# Substitutions in a nanobody directed at a bacterial antitoxin

The target was a bacterial antitoxin.

Target sequence: MRINWQNYISIDPEIHHGEPCISGTRIPVSMIVGSVADGMSFDEIIDSYPQLKKESVQAALAYAADVVRHDVFLPLAG

Starting nanobody, numbered sequentially along the chain: QVQLVESGGGLVQPGRSLRLSCAASGYTLSNRPMAWYRQAPGKQRELVASILNEENIAYADSVKGRFTISRDNGKNTVYLQMNSLKPEDTAVYYCNVLLSDYWGQGTQVTVSS

In silico complex, binder last:
Amino acid sequence: MRINWQNYISIDPEIHHGEPCISGTRIPVSMIVGSVADGMSFDEIIDSYPQLKKESVQAALAYAADVVRHDVFLPLAG
Amino acid sequence: QVQLVESGGGLVQPGRSLRLSCAASGYTLSNRPMAWYRQAPGKQRELVASILNEENIAYADSVKGRFTISRDNGKNTVYLQMNSLKPEDTAVYYCNVLLSDYWGQGTQVTVSS
Repeated sequence: MRINWQNYISIDPEIHHGEPCISGTRIPVSMIVGSVADGMSFDEIIDSYPQLKKESVQAALAYAADVVRHDVFLPLAG
Repeated sequence: QVQLVESGGGLVQPGRSLRLSCAASGYTLSNRPMAWYRQAPGKQRELVASILNEENIAYADSVKGRFTISRDNGKNTVYLQMNSLKPEDTAVYYCNVLLSDYWGQGTQVTVSS
């Protein structure tokens, strides 16, 4: 079962103008997703951003998956 | 079709309160990330409040302690309670389903003497 990203991510107007970030940090979800795309392992990412846990990286990816599924003119509600 | 309709705006004196409503049709709002934005004349649209779930809510510092975002899943409606209104709160207020391009038409709030 996929992690519930809403429990690990904040969208706070005072943190990067509401850019999705890992809760309790200023680390953007986009930076984590980009690191995975660059070929970094979860362990390498956590090494680079010590505030992160494995769940943080999983949450960033879960968020991105939902974005991709929802943002393409899809009638998900209908 | 998904439709979001804001209501509850108006002209009020400083220090007064308004409650904005955002009713959705064609889309179930329960457990969905929702936000209120505002856009003042000549300014960019800014995030005012977000509700990712009932335990993950955030506010802009300029409204913290005065505004409260909430929802009523039974009515498929999100609210913005705005207390102690200031002239600086004057804007068109929009609700938005986060992670989507679904926006309401906006409701005007004007705070002036």

All structures and binding outcomes described here were predicted by computation, and none was measured.

## The CDR2 and CDR3 contacts

The first variant combined S50R, L52M and Y59L in CDR2 with Y102H in CDR3. S50 had hydrogen-bonded to the backbone of target I11, and L52 had rested on target S10 and I11, while both tyrosines were marginal. Given these substitutions, predicted binding dropped sharply from the starting design, which remained the reference. No reliable pose emerged. Arginine may have been too long for a site so close to the target backbone, though its effect was not isolated.

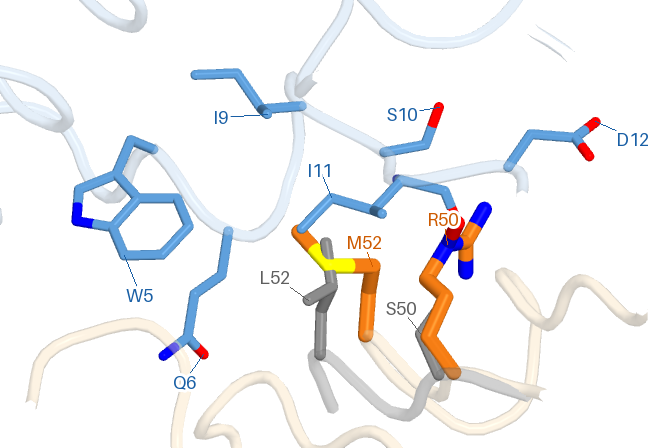
L52M and S50R near target W5, Q6 and I9 to D12, with old side chains gray, new ones orange and target residues blue. In every panel, a dashed line is a polar contact in that particular model; only those that persist from model to model count as bonds in the text.

Next came A58G in CDR2 and L99N in CDR3. A58 had lain against target D12, and L99 against target W5, Y63 and V67. Predicted affinity for this variant went down, and it was set aside. Its placement was uncertain, so the contacts offered no explanation.

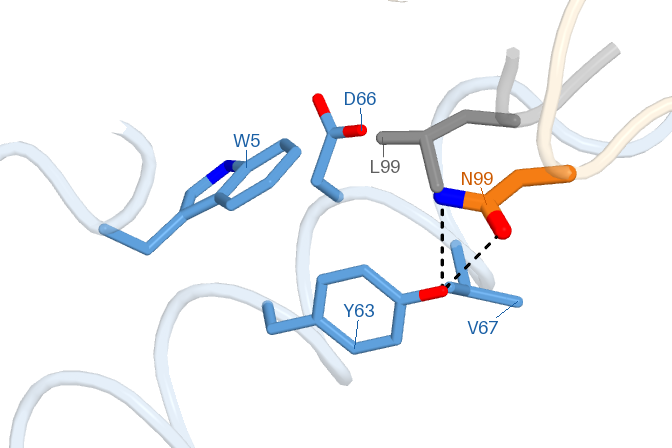
L99N beside target W5, Y63, D66 and V67.

L99N was then paired with L98V, changing both the leucine on target W5, Y63 and V67 and a neighbor that only grazed target I11. Computed target engagement improved, and this variant became the reference. V98 still grazed target I11, while N99 hydrogen-bonded to target Y63 and D66 and kept contact with Y63 and V67. Binder R32 also gained a salt bridge to target D66. An amide plausibly suited this partly polar helix face, but given the preceding result, L99N could not take the credit alone.

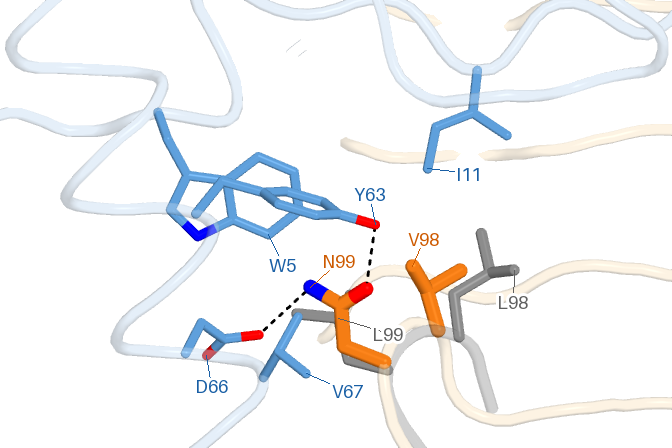
L99N and L98V with target W5, I11, Y63, D66 and V67.

## Position 33 and the neighboring CDR2 surface

Two CDR1 substitutions followed, G26M and P33F. G26 had made no lasting contact, and P33 had sat against target W5 and Q6. Predicted binding stayed about level, so the reference was kept. M26 made no lasting contact either, but F33 spread across target W5, I9, S10, I11 and Y63 in a shifted pose. Binder R32 lost its salt bridge, and L52 left target S10 and I11 for W5. These losses may have offset the broader aromatic packing.

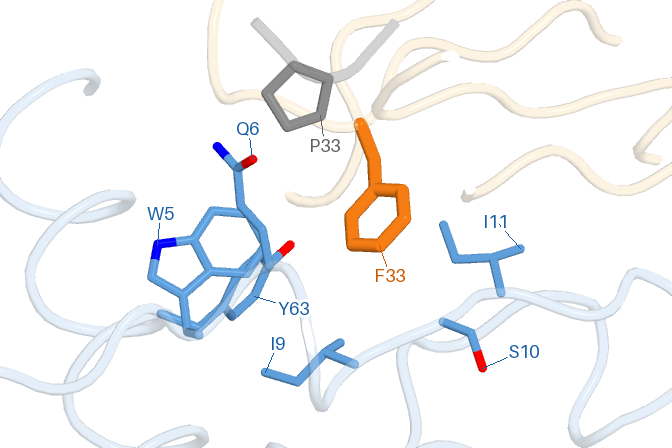
P33F among target W5, Q6, I9, S10, I11 and Y63.

Another variant carried R32S, P33A, N53I and Y59A. R32 had paired with target D66 and touched H70, and P33 had contacted target W5 and Q6. N53 had hydrogen-bonded to target N7 and the Q6 backbone, while Y59 was peripheral. Predicted affinity fell steeply, with no dependable pose, and the variant was discarded. Removing a charge, an amide and some packing together probably left too little to orient the binder.

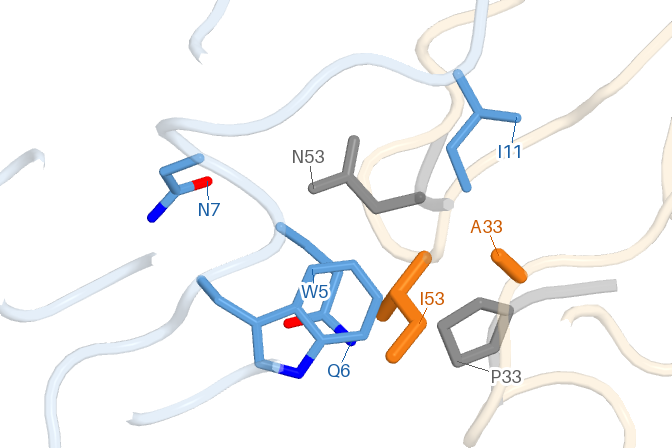
N53I and P33A near target W5, Q6, N7 and I11.

S50Y and L52Y placed two aromatic rings in CDR2. S50 had touched target I11 and bonded to its backbone, and L52 had covered target Q6, S10 and I11. Modelled engagement was greatly reduced, and the reference stood. The complex could not be placed with confidence, perhaps because the rings crowded a surface that already lay close to the target loop.

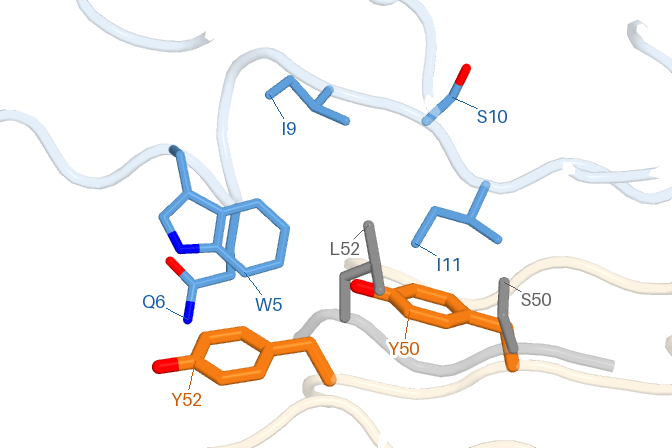
L52Y and S50Y, overlaid on the reference pose, with target W5, Q6, I9, S10 and I11.

S50G and A58L removed the hydroxyl next to target I11 and enlarged the side chain on target D12. With this pair, predicted binding dropped sharply, and neither was kept. No convincing pose was found. Glycine may have left a gap against the target, or leucine may have been too bulky beside its aspartate.

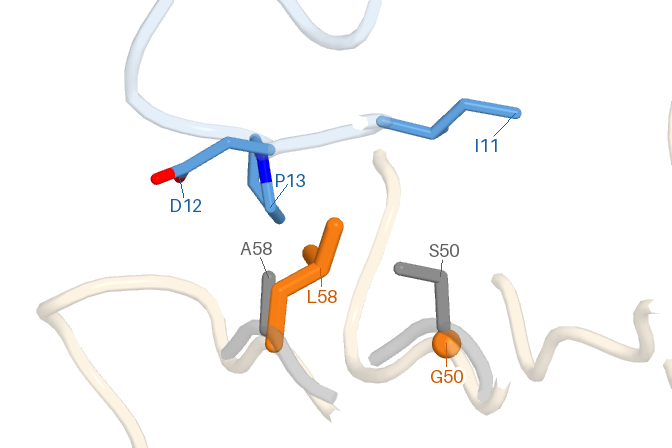
A58L and S50G, overlaid on the reference pose, with target I11, D12 and P13.

P33V and N53Q altered the proline on target W5 and Q6 and the asparagine bonded to target Q6 and N7. Predicted affinity for this variant went far down, leaving the reference in place. The pose was again unresolved. Valine offered neither proline's backbone constraint nor an aromatic ring's reach, and the longer amide may have overshot its partners.

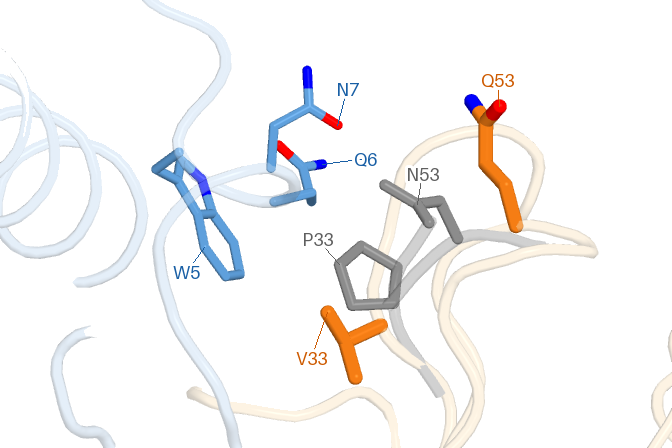
P33V and N53Q, overlaid on the reference pose, with target W5, Q6 and N7.

N53R was tested with D101G in CDR3. N53 had supplied the hydrogen bonds to target Q6 and N7, whereas D101 had no persistent partner. Computed engagement was reduced, and the pair was dropped. R53 lay against target N4 and Q6 and had a backbone hydrogen bond with Q6, but none with N7. That loss may have mattered in this pose, although G101, still without a partner, could also have loosened CDR3.

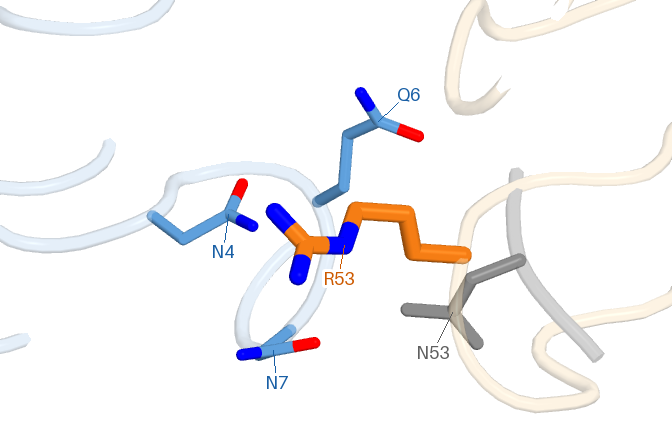
N53R beside target N4, Q6 and N7.

P33F returned with A58G, replacing the proline on target W5 and Q6 and the alanine on target D12. Predicted binding rose, and both substitutions entered the reference. F33 again spanned target W5, I9, S10, I11 and Y63, while G58 only brushed target I11 and P13. As the pose shifted, binder N31 gained a hydrogen bond to target Q6, L52 moved to target W5, and S50 lost its bond to the target I11 backbone. Since P33F had been neutral alongside G26M, glycine may have given the ring's pose room to settle.

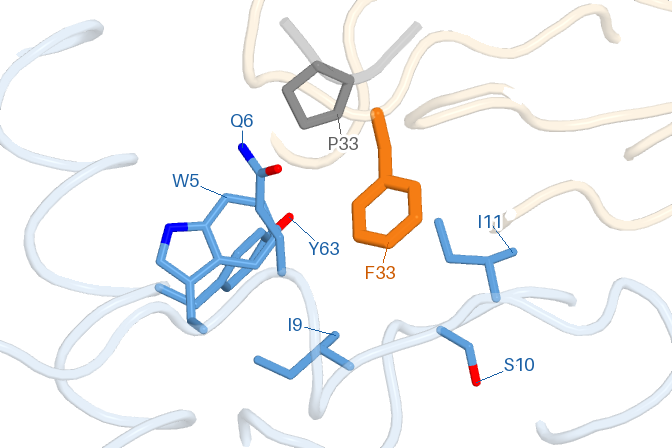
P33F with target W5, Q6, I9, S10, I11 and Y63.

## The flanks of the aromatic contact

N56H and N99Q changed an asparagine on each side of F33. N56 had bonded to the backbone of target I9 and touched S10, and N99 had bonded to target Y63 and touched V67. Predicted affinity went down heavily, and the reference was retained. H56 bonded to the target Q6 backbone but lost I9 and S10. Q99 kept the bond to target Y63 while trading V67 for P20. Both sites probably suited asparagine's shorter reach, though their effects were not separated.

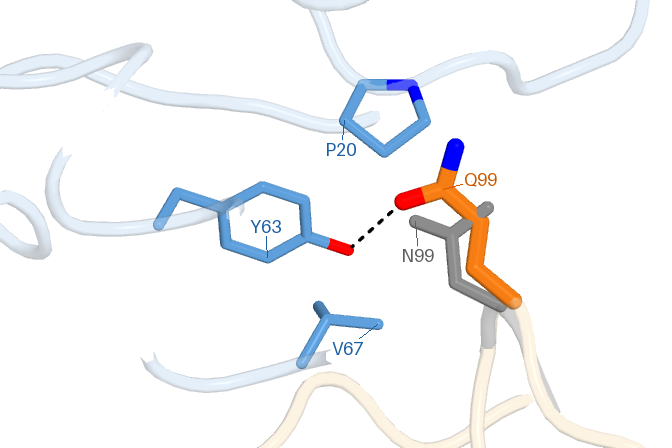
N99Q near target P20, Y63 and V67.

The next variant combined L52D with N99L. L52 had packed against target W5 and Q6, and N99 had provided the hydrogen bond to target Y63. Modelled engagement was much weaker, without a trustworthy pose, and the variant was rejected. A carboxylate against tryptophan was a likely cost. Leucine at 99 had been compatible with the starting pose, but could not preserve the hydrogen bond.

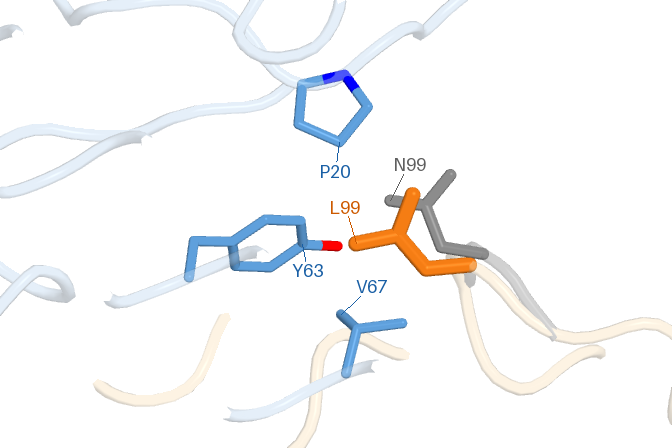
N99L, overlaid on the reference pose, with target P20, Y63 and V67.

N31H, F33M, G58E and Y102P were introduced together. N31 had bonded to target Q6, and F33 had filled the patch around target W5, I11 and Y63. G58 had skimmed target I11 and P13, and Y102 target H70 and D71. Predicted binding dropped sharply, and none was carried forward. With no reliable pose, the cause stayed open. Candidates included the missing ring and a new negative charge near the target's acidic D12.

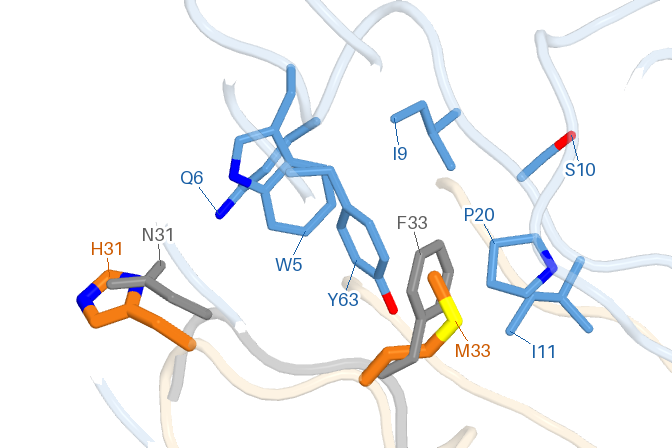
F33M and N31H, overlaid on the reference pose, with target W5, Q6, I9 to I11, P20 and Y63.

L52P and V98N replaced two hydrophobic residues, the leucine on target W5 and Q6 and the valine that by now rested on target I11. Predicted affinity went far down, and the reference held. No stable placement emerged. Proline may have distorted CDR2, and asparagine would have set a polar group against the target's isoleucine.

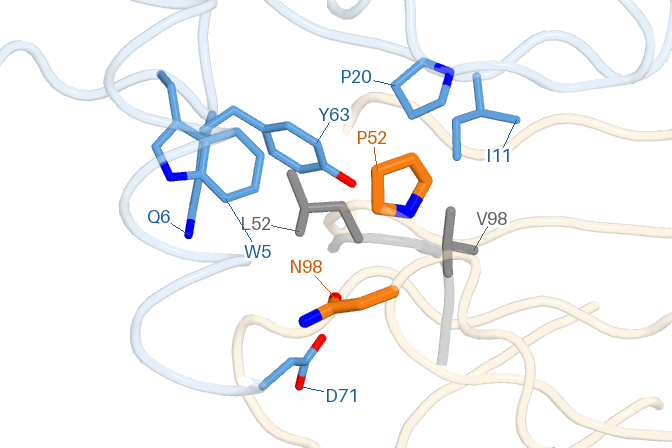
V98N and L52P, overlaid on the reference pose, with target W5, Q6, I11, P20, Y63 and D71.

## CDR1 and its surroundings

G26M, T28S and L29I in CDR1 were combined with E54P in CDR2. None of the original residues had made sustained contact with the target. Computed engagement improved, and the reference took on all four. S28 just reached target H70, and the others still had no steady partner. The contacts did not explain the gain, although a change in loop shape or rigidity was possible.

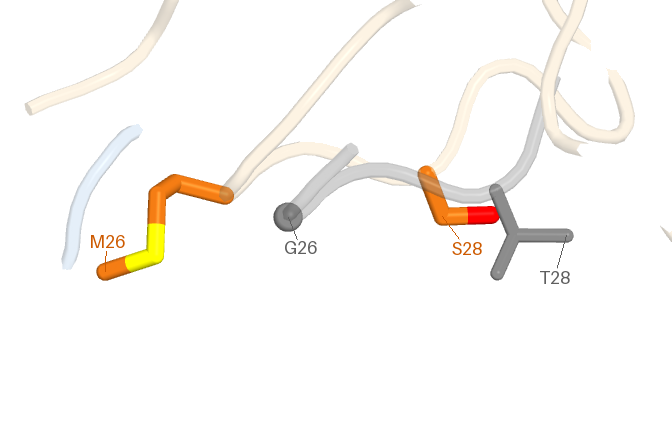
T28S and G26M, with no target residue near enough to be drawn.

F33M was then paired with Y59W. F33 had contacted target W5, I9, S10, I11 and Y63, whereas Y59 had only grazed target P13. Predicted binding fell steeply, and both were discarded. As in the other F33M variant, no credible pose was found. This suggested that flexible methionine could not stand in for the flat ring, though F33M was never tested alone.

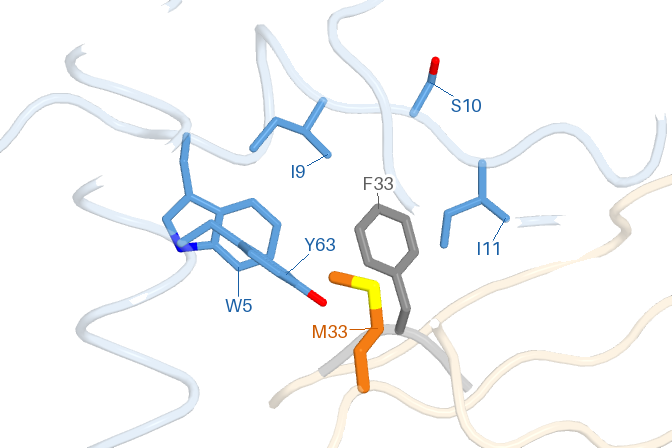
F33M among target W5, I9, S10, I11 and Y63.

S30N and R32Y were tested with N53H and N56T. S30 had brushed target H70, R32 had lain on target V67 and H70, and N53 now only skimmed target Q6. N56 had bonded to the backbone of target Q6 and I9. Predicted affinity went down sharply, and the reference was unchanged. In a shifted pose, Y32 moved to target V72, T56 touched target S10 without those hydrogen bonds, and F33 lost target Y63. N30 had no steady partner, and H53 stayed marginal. Binder S50 regained its bond to target I11, which apparently could not compensate.

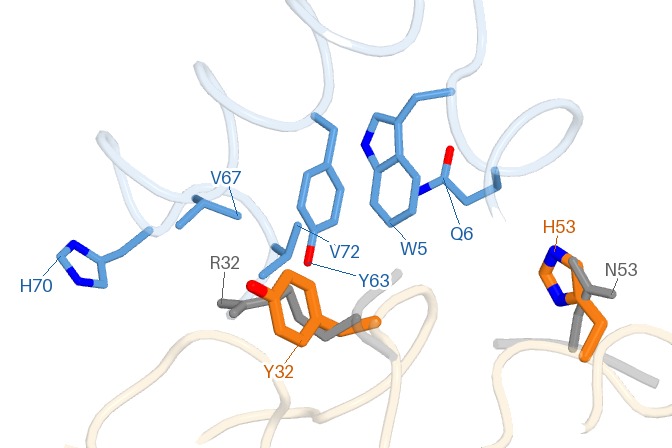
R32Y and N53H with target W5, Q6, Y63, V67, H70 and V72.

Y27N, S30N and N31K in CDR1 were combined with N99D. Y27 had rested on target H70, which S30 grazed, while N31 had bonded to target Q6 and N99 to target Y63. Modelled engagement was greatly reduced, and the variant was not kept. K31 had a backbone hydrogen bond with target Q6, and D99 still bonded to target Y63, but binder positions 27, 30 and 32 all lost target H70. That loss, or an acid placed near target D66, may have been responsible.

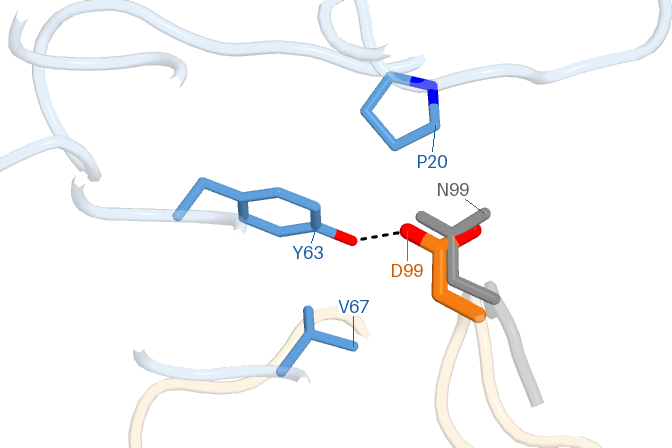
N99D beside target P20, Y63 and V67.

## The interface as a whole

The best design carried G26M, T28S, L29I, P33F, E54P, A58G, L98V and L99N. Its predicted binding was far better than that of the start, although the modelled interface was only moderately confident.

Final sequence: QVQLVESGGGLVQPGRSLRLSCAASMYSISNRFMAWYRQAPGKQRELVASILNPENIGYADSVKGRFTISRDNGKNTVYLQMNSLKPEDTAVYYCNVVNSDYWGQGTQVTVSS

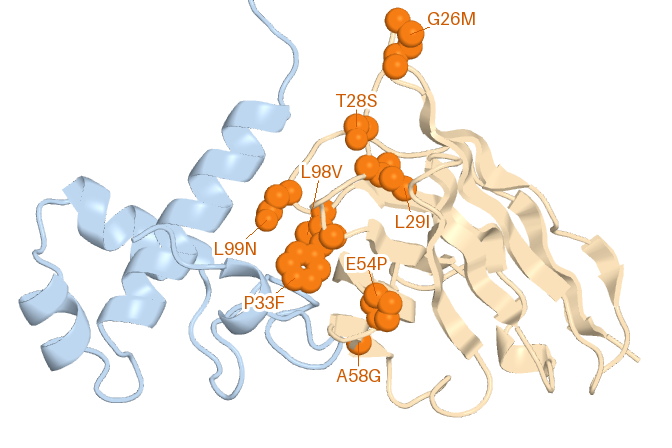
The final complex, with the target pale blue, the binder pale orange and side chains that differ from the start shown as orange spheres.

The predictions favored an aromatic ring at binder position 33, spanning target W5, I9 to I11 and Y63, in combination with glycine at 58. Around it they favored a small serine at 50 and valine at 98 against target I11, and leucine at 52 against target W5 and Q6. Short amides carried the hydrogen bonds: N31 to target Q6, N56 to the target Q6 and I9 backbone, and N99 to target Y63. Binder Y27 and R32 covered target H70. In the framework, L47 met target P13, and D61 made a backbone hydrogen bond with target E14 despite their like charges.

The predictions disfavored variants with bulk at 50 or 58, a charge, proline or aromatic ring at 52, or methionine in place of F33. The same held for variants that lost the N56 hydrogen bonds or the contact with target H70. Because every variant changed several residues, these preferences were best supported as combinations.